# Interface mutations in a minibinder against a bacterial helix-turn-helix protein

A helix-borne phenylalanine, set among nonpolar side chains on an otherwise largely acidic surface, distinguishes the binding site on this bacterial helix-turn-helix transcriptional protein.

Target sequence: MKAQIIEKNGHPEFAVIPYEDYQHFLELLEDEADARTVAEFHEAYIAGREFLVPDEIVRRELTGESPIKLWREHRGLTQQELANRARISKPYLSQIETGKRQGTVETLAAIARSLEIPLDVLTD

Starting 67-residue minibinder: QYVLRPVAFFYDPETGEPTKIPLDGSSPLSEIARRAARLVERTGSPYPVETDEGIILVYLSRRPERR

Here is the predicted structure of the unmutated complex.
Amino acid sequence: MKAQIIEKNGHPEFAVIPYEDYQHFLELLEDEADARTVAEFHEAYIAGREFLVPDEIVRRELTGESPIKLWREHRGLTQQELANRARISKPYLSQIETGKRQGTVETLAAIARSLEIPLDVLTD
Amino acid sequence: QYVLRPVAFFYDPETGEPTKIPLDGSSPLSEIARRAARLVERTGSPYPVETDEGIILVYLSRRPERR
């Protein structure tokens, strides 16, 4: 980077740099702030406070598949097994997975506990 | 004034040092990060994605409005 220095009484007072370089400096400052955010996430992860998402789940969620189905299959459960754990009927679970019925908050909480995932994953 | 933009970092749990991941799909990690960024933009929530080599954290970062 080259800068033109504007002096007053022999002291540097202003620097003129290409606008593109100025934008680059702003990005570096932003990146450093982001690095602090990541370090805070790491500390929370070490303490067991963070929930990790497998890339396979990200891929399937993007295609519009039911989050309940995605996590059920990731846990290796059939619809019947999950329904039993959540204390709901298999037909009801099937309707929730296909979007034919909206689960109540209480039902979704039971499903989330049965899948060992945070409820927030299901209530987007 | 600030805007929210998705950013992604790879984090090796053994070293603890983050590396910024571009969202352009230029590498396998970049493709994973780009997919998660779509969900981050849709939900507003961070996505810490587990991979064989470590964690990719994707989230909405506060950035100055450009220009």
């Amino acid at each position: 980077m080259k800068a033109q220095i504007i002096e007053k009484n022999g002291h540097p007072e202003f620097a003129v740099i290409p606008y593109e370089d100025y934008q680059h400096f702003l990005e570096l400052l932003e990146d450093e702030a982001d690095a602090r955010t990541v370090a805070e996430f790491h500390e929370a992860y070490i303490a067991g406070r963070e929930f990790l998402v497998p890339d396979e789940i990200v891929r399937r969620e993007l295609t519009g598949e039911s989050p309940i189905k995605l996590w059920r299959e990731h846990r290796g459960l059939t619809q019947q097994e999950l329904a039993n754990r959540a204390r709901i009927s298999k037909p009801y679970l099937s309707q929730i997975e296909t979007g034919k019925r909206q689960g109540t908050v209480e039902t979704l909480a039971a499903i989330a506990r049965s899948l060992e995932i945070p409820l927030d994953v299901l209530t987007d | 004034q600030y805007v929210l933009r998705p950013v992604a970092f790879f984090y090796d749990p053994e070293t603890g040092e983050p590396t910024k991941i571009p969202l352009d799909g230029s590498s396998p990690l970049s493709e994973i990060a780009r997919r998660a960024a779509r969900l981050v933009e849709r939900t507003g929530s961070p996505y810490p994605v587990e991979t064989d080599e470590g964690i990719i954290l994707v989230y909405l970062s506060r950035r100055p409005e450009r220009r």

All structures are predictions, and changes in binding reflect a computational model's assessment of those interfaces rather than measurements.

Initially, the binder's strands cover the target helix bearing Asp34, Val38 and Phe41. Binder strand 3 pairs with the backbone of target Val53, while the binder helix lies against target Val58 and Leu62. Each mutant is made from, and compared with, the baseline, meaning the best design so far. All mutations are in the binder.

## 1. Val49Lys and Pro64Arg

Predicted affinity decreases sharply with Val49Lys and Pro64Arg. In the baseline, Val49 on strand 3 rests against target Asp55 and Val58, and Pro64 on strand 4 meets target Glu30. The mutant cannot be placed reliably on the target. A long, charged lysine may fit poorly beside the paired backbones, although the two mutations are not separated.

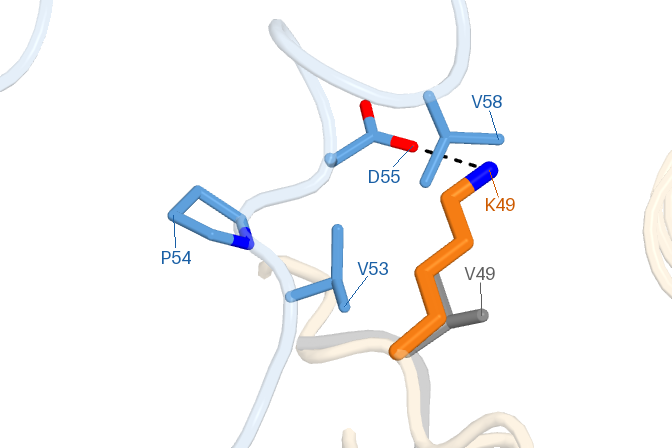
Val49Lys is shown with the old side chain in gray, the new one in orange, and target Val53, Pro54, Asp55 and Val58 in blue. Dashes in these pictures mark polar contacts in a single prediction; a bond that most other predictions lack is treated as absent in the text.

## 2. Pro48Ile and Tyr59Gly

Combining Pro48Ile with Tyr59Gly is expected to reduce affinity greatly. Pro48 on strand 3 contacts target Phe41 and Leu52, while Tyr59 on strand 4 hydrogen-bonds to target Asp34 and touches Thr37. The mutant's binding mode is uncertain. Glycine removes the aromatic ring and tends to destabilize strands, and branched isoleucine may crowd its neighbors.

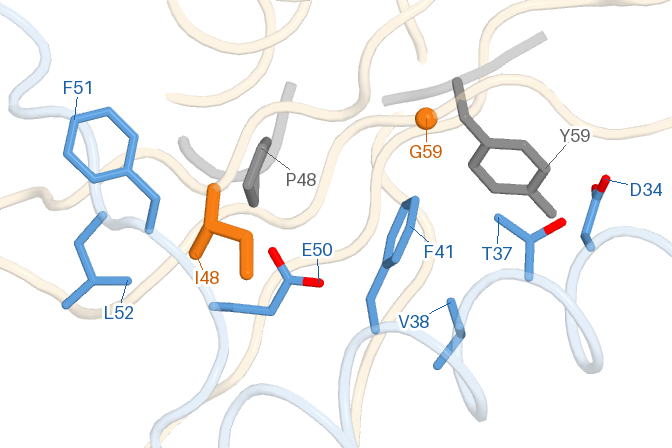
Pro48Ile and Tyr59Gly appear with target residues including Asp34, Thr37, Phe41 and Leu52.

## 3. Thr43Asn and Val49Lys

The predicted effect of Thr43Asn with Val49Lys is strongly negative. Thr43 on the binder helix only grazes target Asp124, whereas Val49 sits against target Asp55 and Val58. No dependable complex emerges. Because mutant 1 shares the lysine, it is the likelier cause.

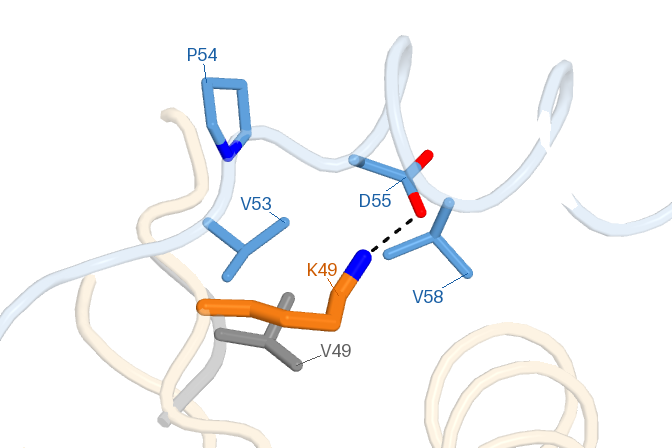
Val49Lys is drawn beside target Val53, Pro54, Asp55 and Val58.

## 4. Leu39Ala and Leu57Val

Leu39Ala and Leu57Val leave predicted affinity essentially unchanged and are not retained. Alanine on the binder helix gives up leucine's contacts with target Val58, Glu61 and Leu62, while valine on strand 4 still reaches target Val38 and Phe41. Among other shifts, binder Arg35 loses its salt bridge to target Asp55 but meets Val58, and binder Pro46 replaces Pro48 against target Phe41. Such rearrangement may offset the smaller side chains.

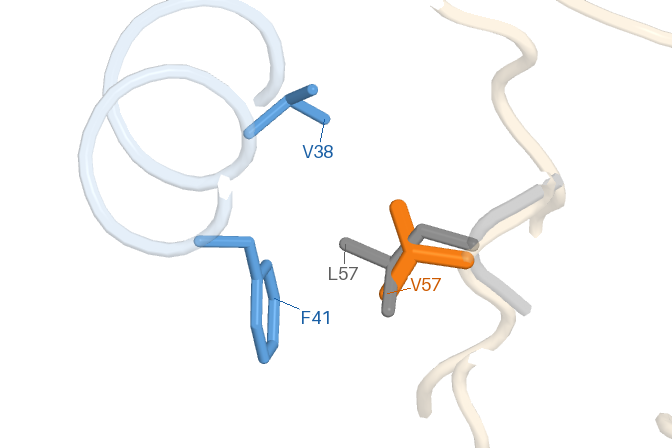
Leu57Val is shown with target Val38 and Phe41.

## 5. Ile55Ser and Arg63Met

Together, Ile55Ser and Arg63Met are predicted to diminish binding severely. On strand 4, Ile55 occupies a hydrophobic patch formed by target Phe41, Tyr45 and Leu52, and Arg63 makes salt bridges to target Glu30, Asp31 and Asp34. The mutant's contacts cannot be assigned. Serine is probably too small and polar for the patch, and methionine carries no charge to match the acids.

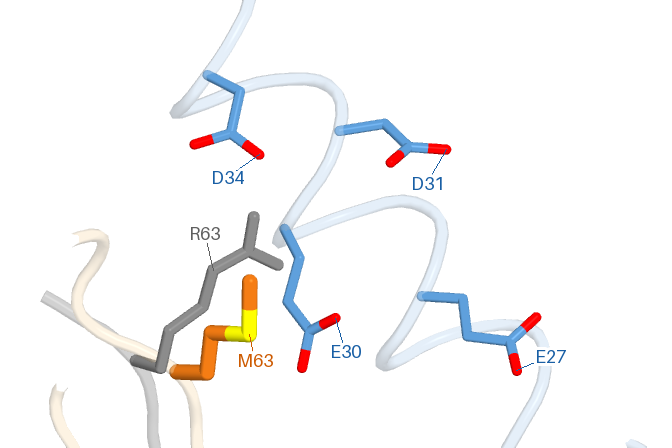
Arg63Met appears among target Glu27, Glu30, Asp31 and Asp34.

## 6. Ile55Ser and Leu57Ile

The mutant carrying Ile55Ser and Leu57Ile is far inferior by the score. Both original residues contact target Phe41, and their replacement leaves no trustworthy arrangement of the complex. Since position 57 accepts the similarly branched valine in mutant 4, loss of hydrophobic bulk at position 55 is the more plausible explanation.

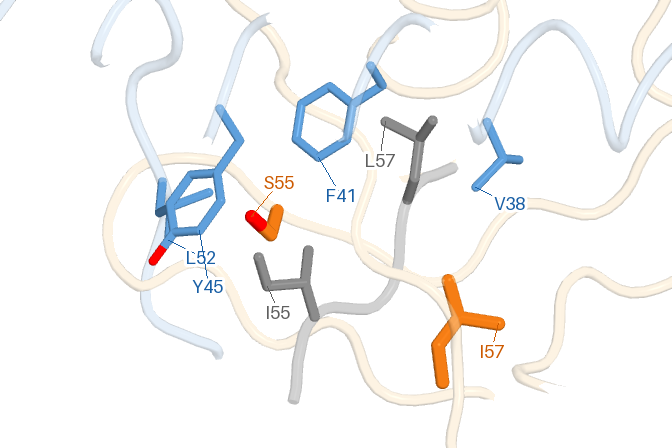
Ile55Ser and Leu57Ile are superimposed on the earlier design's pose, beside target Val38, Phe41, Tyr45 and Leu52.

## 7. Val7Asn and Pro48Trp

With Val7Asn and Pro48Trp, predicted affinity decreases markedly. Val7 on strand 1 has only marginal contact with target Asp34, while Pro48 sits against target Phe41 and Leu52 and bonds to the Val53 backbone. The mutant's placement is unresolved, but tryptophan, like isoleucine before it, may be the wrong shape for this space.

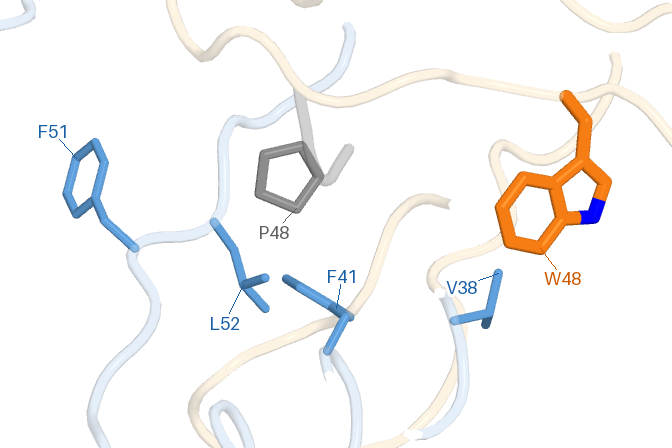
Pro48Trp is overlaid on the earlier design's pose, with target Val38, Phe41, Phe51 and Leu52.

## 8. Arg35Trp and Glu50Phe

Arg35Trp and Glu50Phe are expected to reduce affinity substantially, so the starting design remains the baseline. Helical Arg35 forms a salt bridge with target Asp55, despite lying near the like-charged Arg59. Glu50 on strand 3 touches target Leu52 and pairs with the Val53 backbone. With no reliable mutant complex, lost charge pairing and aromatic crowding both remain possible causes.

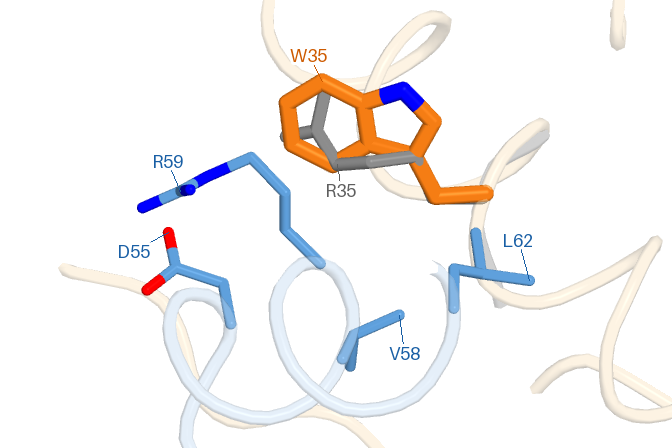
Arg35Trp is drawn with target Asp55, Val58, Arg59 and Leu62.

## 9. Lys20Arg and Pro64Arg

Lys20Arg and Pro64Arg are predicted to boost binding, and both enter the baseline. On strand 2, the salt bridge from position 20 moves from target Asp31 to Asp34. Where Pro64 simply touches target Glu30, Arg64 hydrogen-bonds to it through the binder backbone and also reaches target Leu26. Proline lacks a backbone NH, so supplying one may contribute, though neither mutation is isolated. The result further implicates Val49Lys in mutant 1.

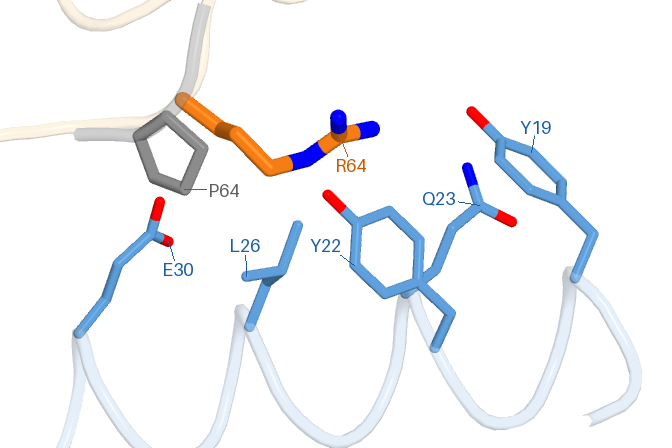
Pro64Arg is shown with the old binder superimposed on the new pose, near target Tyr19, Tyr22, Gln23, Leu26 and Glu30.

## 10. Ile32Thr and Arg63Lys

The predicted effect of Ile32Thr and Arg63Lys is neutral, and the baseline stands. Threonine on the binder helix retains little of isoleucine's contact with target Asp55. Lys63 keeps the salt bridge to target Asp34 and still lies against Glu30, without pairing with its charge. The lost interactions appear to matter little.

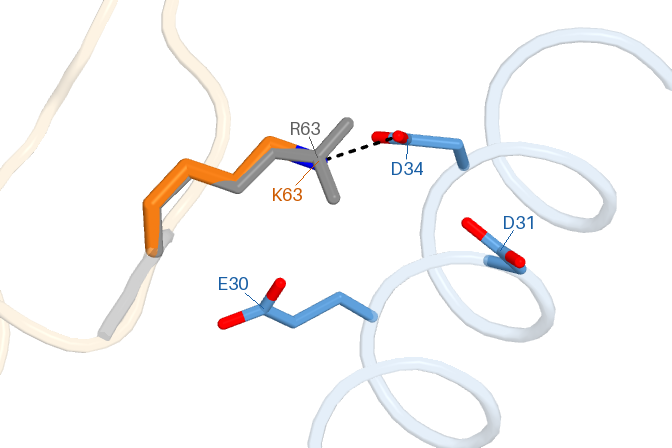
Arg63Lys appears with target Glu30, Asp31 and Asp34.

## 11. Ser45Arg and Tyr59Phe

Predicted affinity increases with Ser45Arg and Tyr59Phe, which are carried forward. Loop residue Ser45 has no consistent partner, whereas Arg45 forms salt bridges with target Glu61 and Asp124 and touches Val121. Phe59 gives up the hydrogen bond to target Asp34 but lies across Asp34, Thr37 and Val38. Binder Arg63 also regains a salt bridge to target Asp31. New charge pairing, broader ring contact or both may account for the gain.

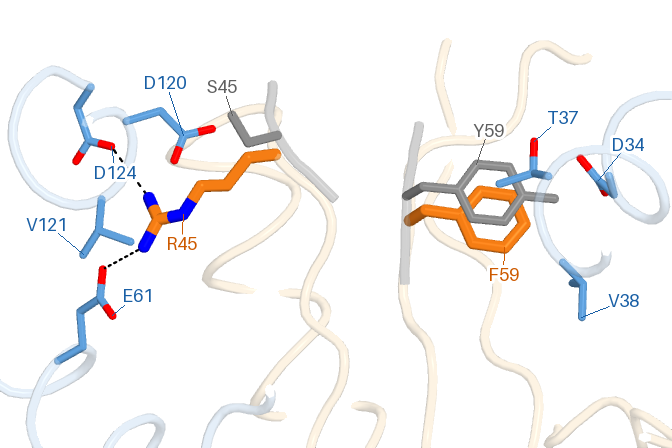
Tyr59Phe and Ser45Arg are drawn with target Asp34, Thr37, Val38, Glu61, Asp120, Val121 and Asp124.

## 12. Arg45Met and Phe59Gln

Arg45Met with Phe59Gln is far inferior by the score, and the pair is discarded. Methionine loses the salt bridges to target Glu61 and Asp124, and glutamine retains only target Thr37 from the surface the ring covers. Binder Tyr47 also loses its hydrogen bond to target Glu61. A new backbone bond between binder Glu50 and target Asp55 apparently cannot compensate for the missing charge and ring.

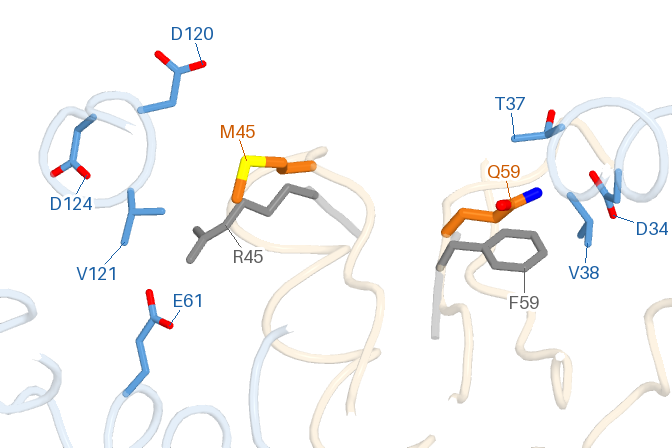
Phe59Gln and Arg45Met are shown with target residues including Asp34, Thr37, Val38, Glu61 and Asp124.

## 13. Ile32Val and Phe59Trp

Ile32Val and Phe59Trp make little difference to predicted affinity and are not adopted. Valine preserves contact with target Asp55, and tryptophan covers target Asp34, Thr37 and Val38 as phenylalanine does. Position 59 seems to suit an aromatic ring, with no evident benefit from a larger one.

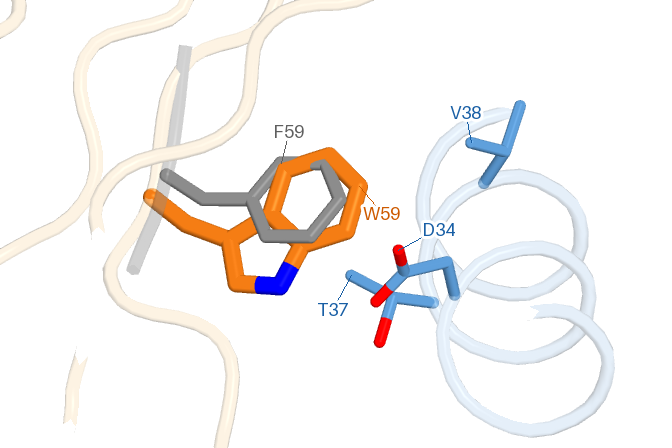
Phe59Trp appears beside target Asp34, Thr37 and Val38.

## 14. Tyr47Arg and Pro48Asn

Tyr47Arg and Pro48Asn are expected to enhance affinity, making this mutant the baseline. On strand 3, Arg47 replaces tyrosine's hydrogen bond to target Glu61 with salt bridges to Glu61 and Asp124. Asn48 leaves target Leu52 but keeps the Phe41 contact and Val53 backbone bond, and adds a hydrogen bond to target Glu50. Elsewhere, binder Arg66 gains a salt bridge to target Glu30, while binder Val49 loses contact with target Val58. Compact, polar asparagine may fit where isoleucine and tryptophan do not, although the gain could come from arginine.

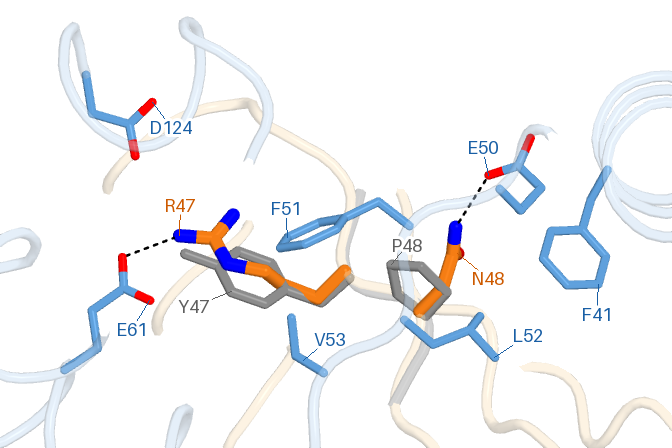
Pro48Asn and Tyr47Arg are drawn with target residues including Phe41, Glu50, Val53, Glu61 and Asp124.

## 15. Ile55Leu and Ser61Tyr

For Ile55Leu with Ser61Tyr, the predicted effect is negative, and neither is kept. Leucine contacts the same hydrophobic patch as isoleucine. Tyr61 on strand 4 exchanges serine's hydrogen bond to target Asp34 for contact with Glu30 and Ala33. Nearby, binder Arg63 loses its salt bridge to target Asp31, and binder Arg64 its backbone bond to target Glu30. Although strand 3 gains contacts, bulky tyrosine may disturb this polar network; an effect of leucine cannot be excluded.

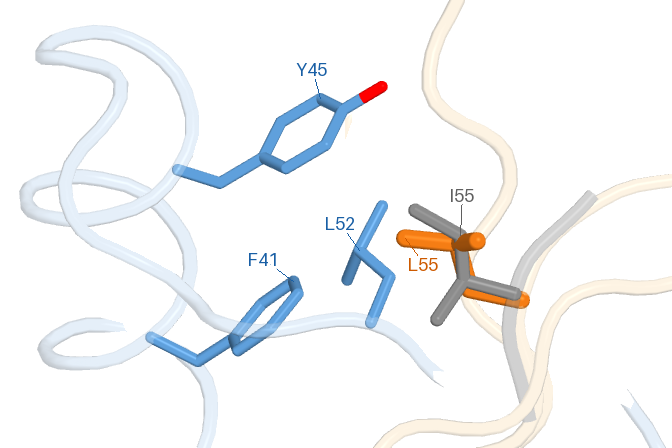
Ile55Leu is shown with target Phe41, Tyr45 and Leu52.

## 16. Arg63His and Arg66Tyr

Predicted binding stays about level with Arg63His and Arg66Tyr, leaving the baseline in place. His63 gives up salt bridges to target Glu30, Asp31 and Asp34, and loop residue Tyr66 those to target Glu27 and Glu30. Both merely brush the target. The contacts do not explain why these losses cost so little.

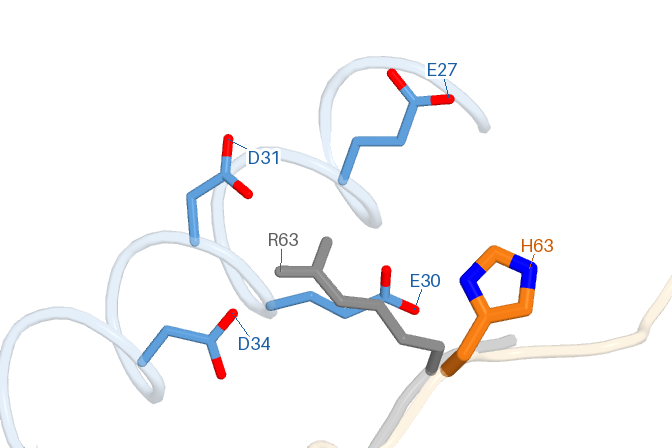
Arg63His appears with target Glu27, Glu30, Asp31 and Asp34.

## Resulting design and site preferences

Mutant 14 is the best overall and is far superior to the start by the score. It carries Lys20Arg, Ser45Arg, Tyr47Arg, Pro48Asn, Tyr59Phe and Pro64Arg.

Final sequence: QYVLRPVAFFYDPETGEPTRIPLDGSSPLSEIARRAARLVERTGRPRNVETDEGIILVFLSRRRERR

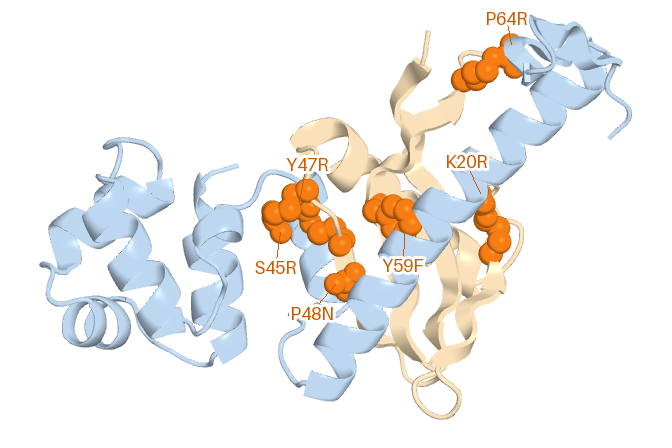
The whole final complex shows the target in pale blue, the binder in pale orange and side chains differing from the start as orange spheres.

Because all mutations come in pairs, individual preferences are inferred. The predictions favor a hydrophobic center, with binder Ile55 against target Phe41, Tyr45 and Leu52, an aliphatic residue at 57, and an aromatic ring at 59 over target Thr37 and Val38. They also favor strand 3 paired with target Val53, using compact residues such as asparagine at 48 and valine at 49.

Around this center, the preferred designs place arginines at binder positions 45 and 47 toward target Glu61 and Asp124, and at 20 and 64 along the acidic helix, while keeping Ser61 bonded to target Asp34. Binder positions 32, 39, 63 and 66 appear more tolerant. The predictions argue against serine at 55, lysine at 49, bulky hydrophobic residues at 48 and loss of the ring at 59. Less certainly, they disfavor an uncharged residue at 45 and large aromatics at 35, 50 or 61.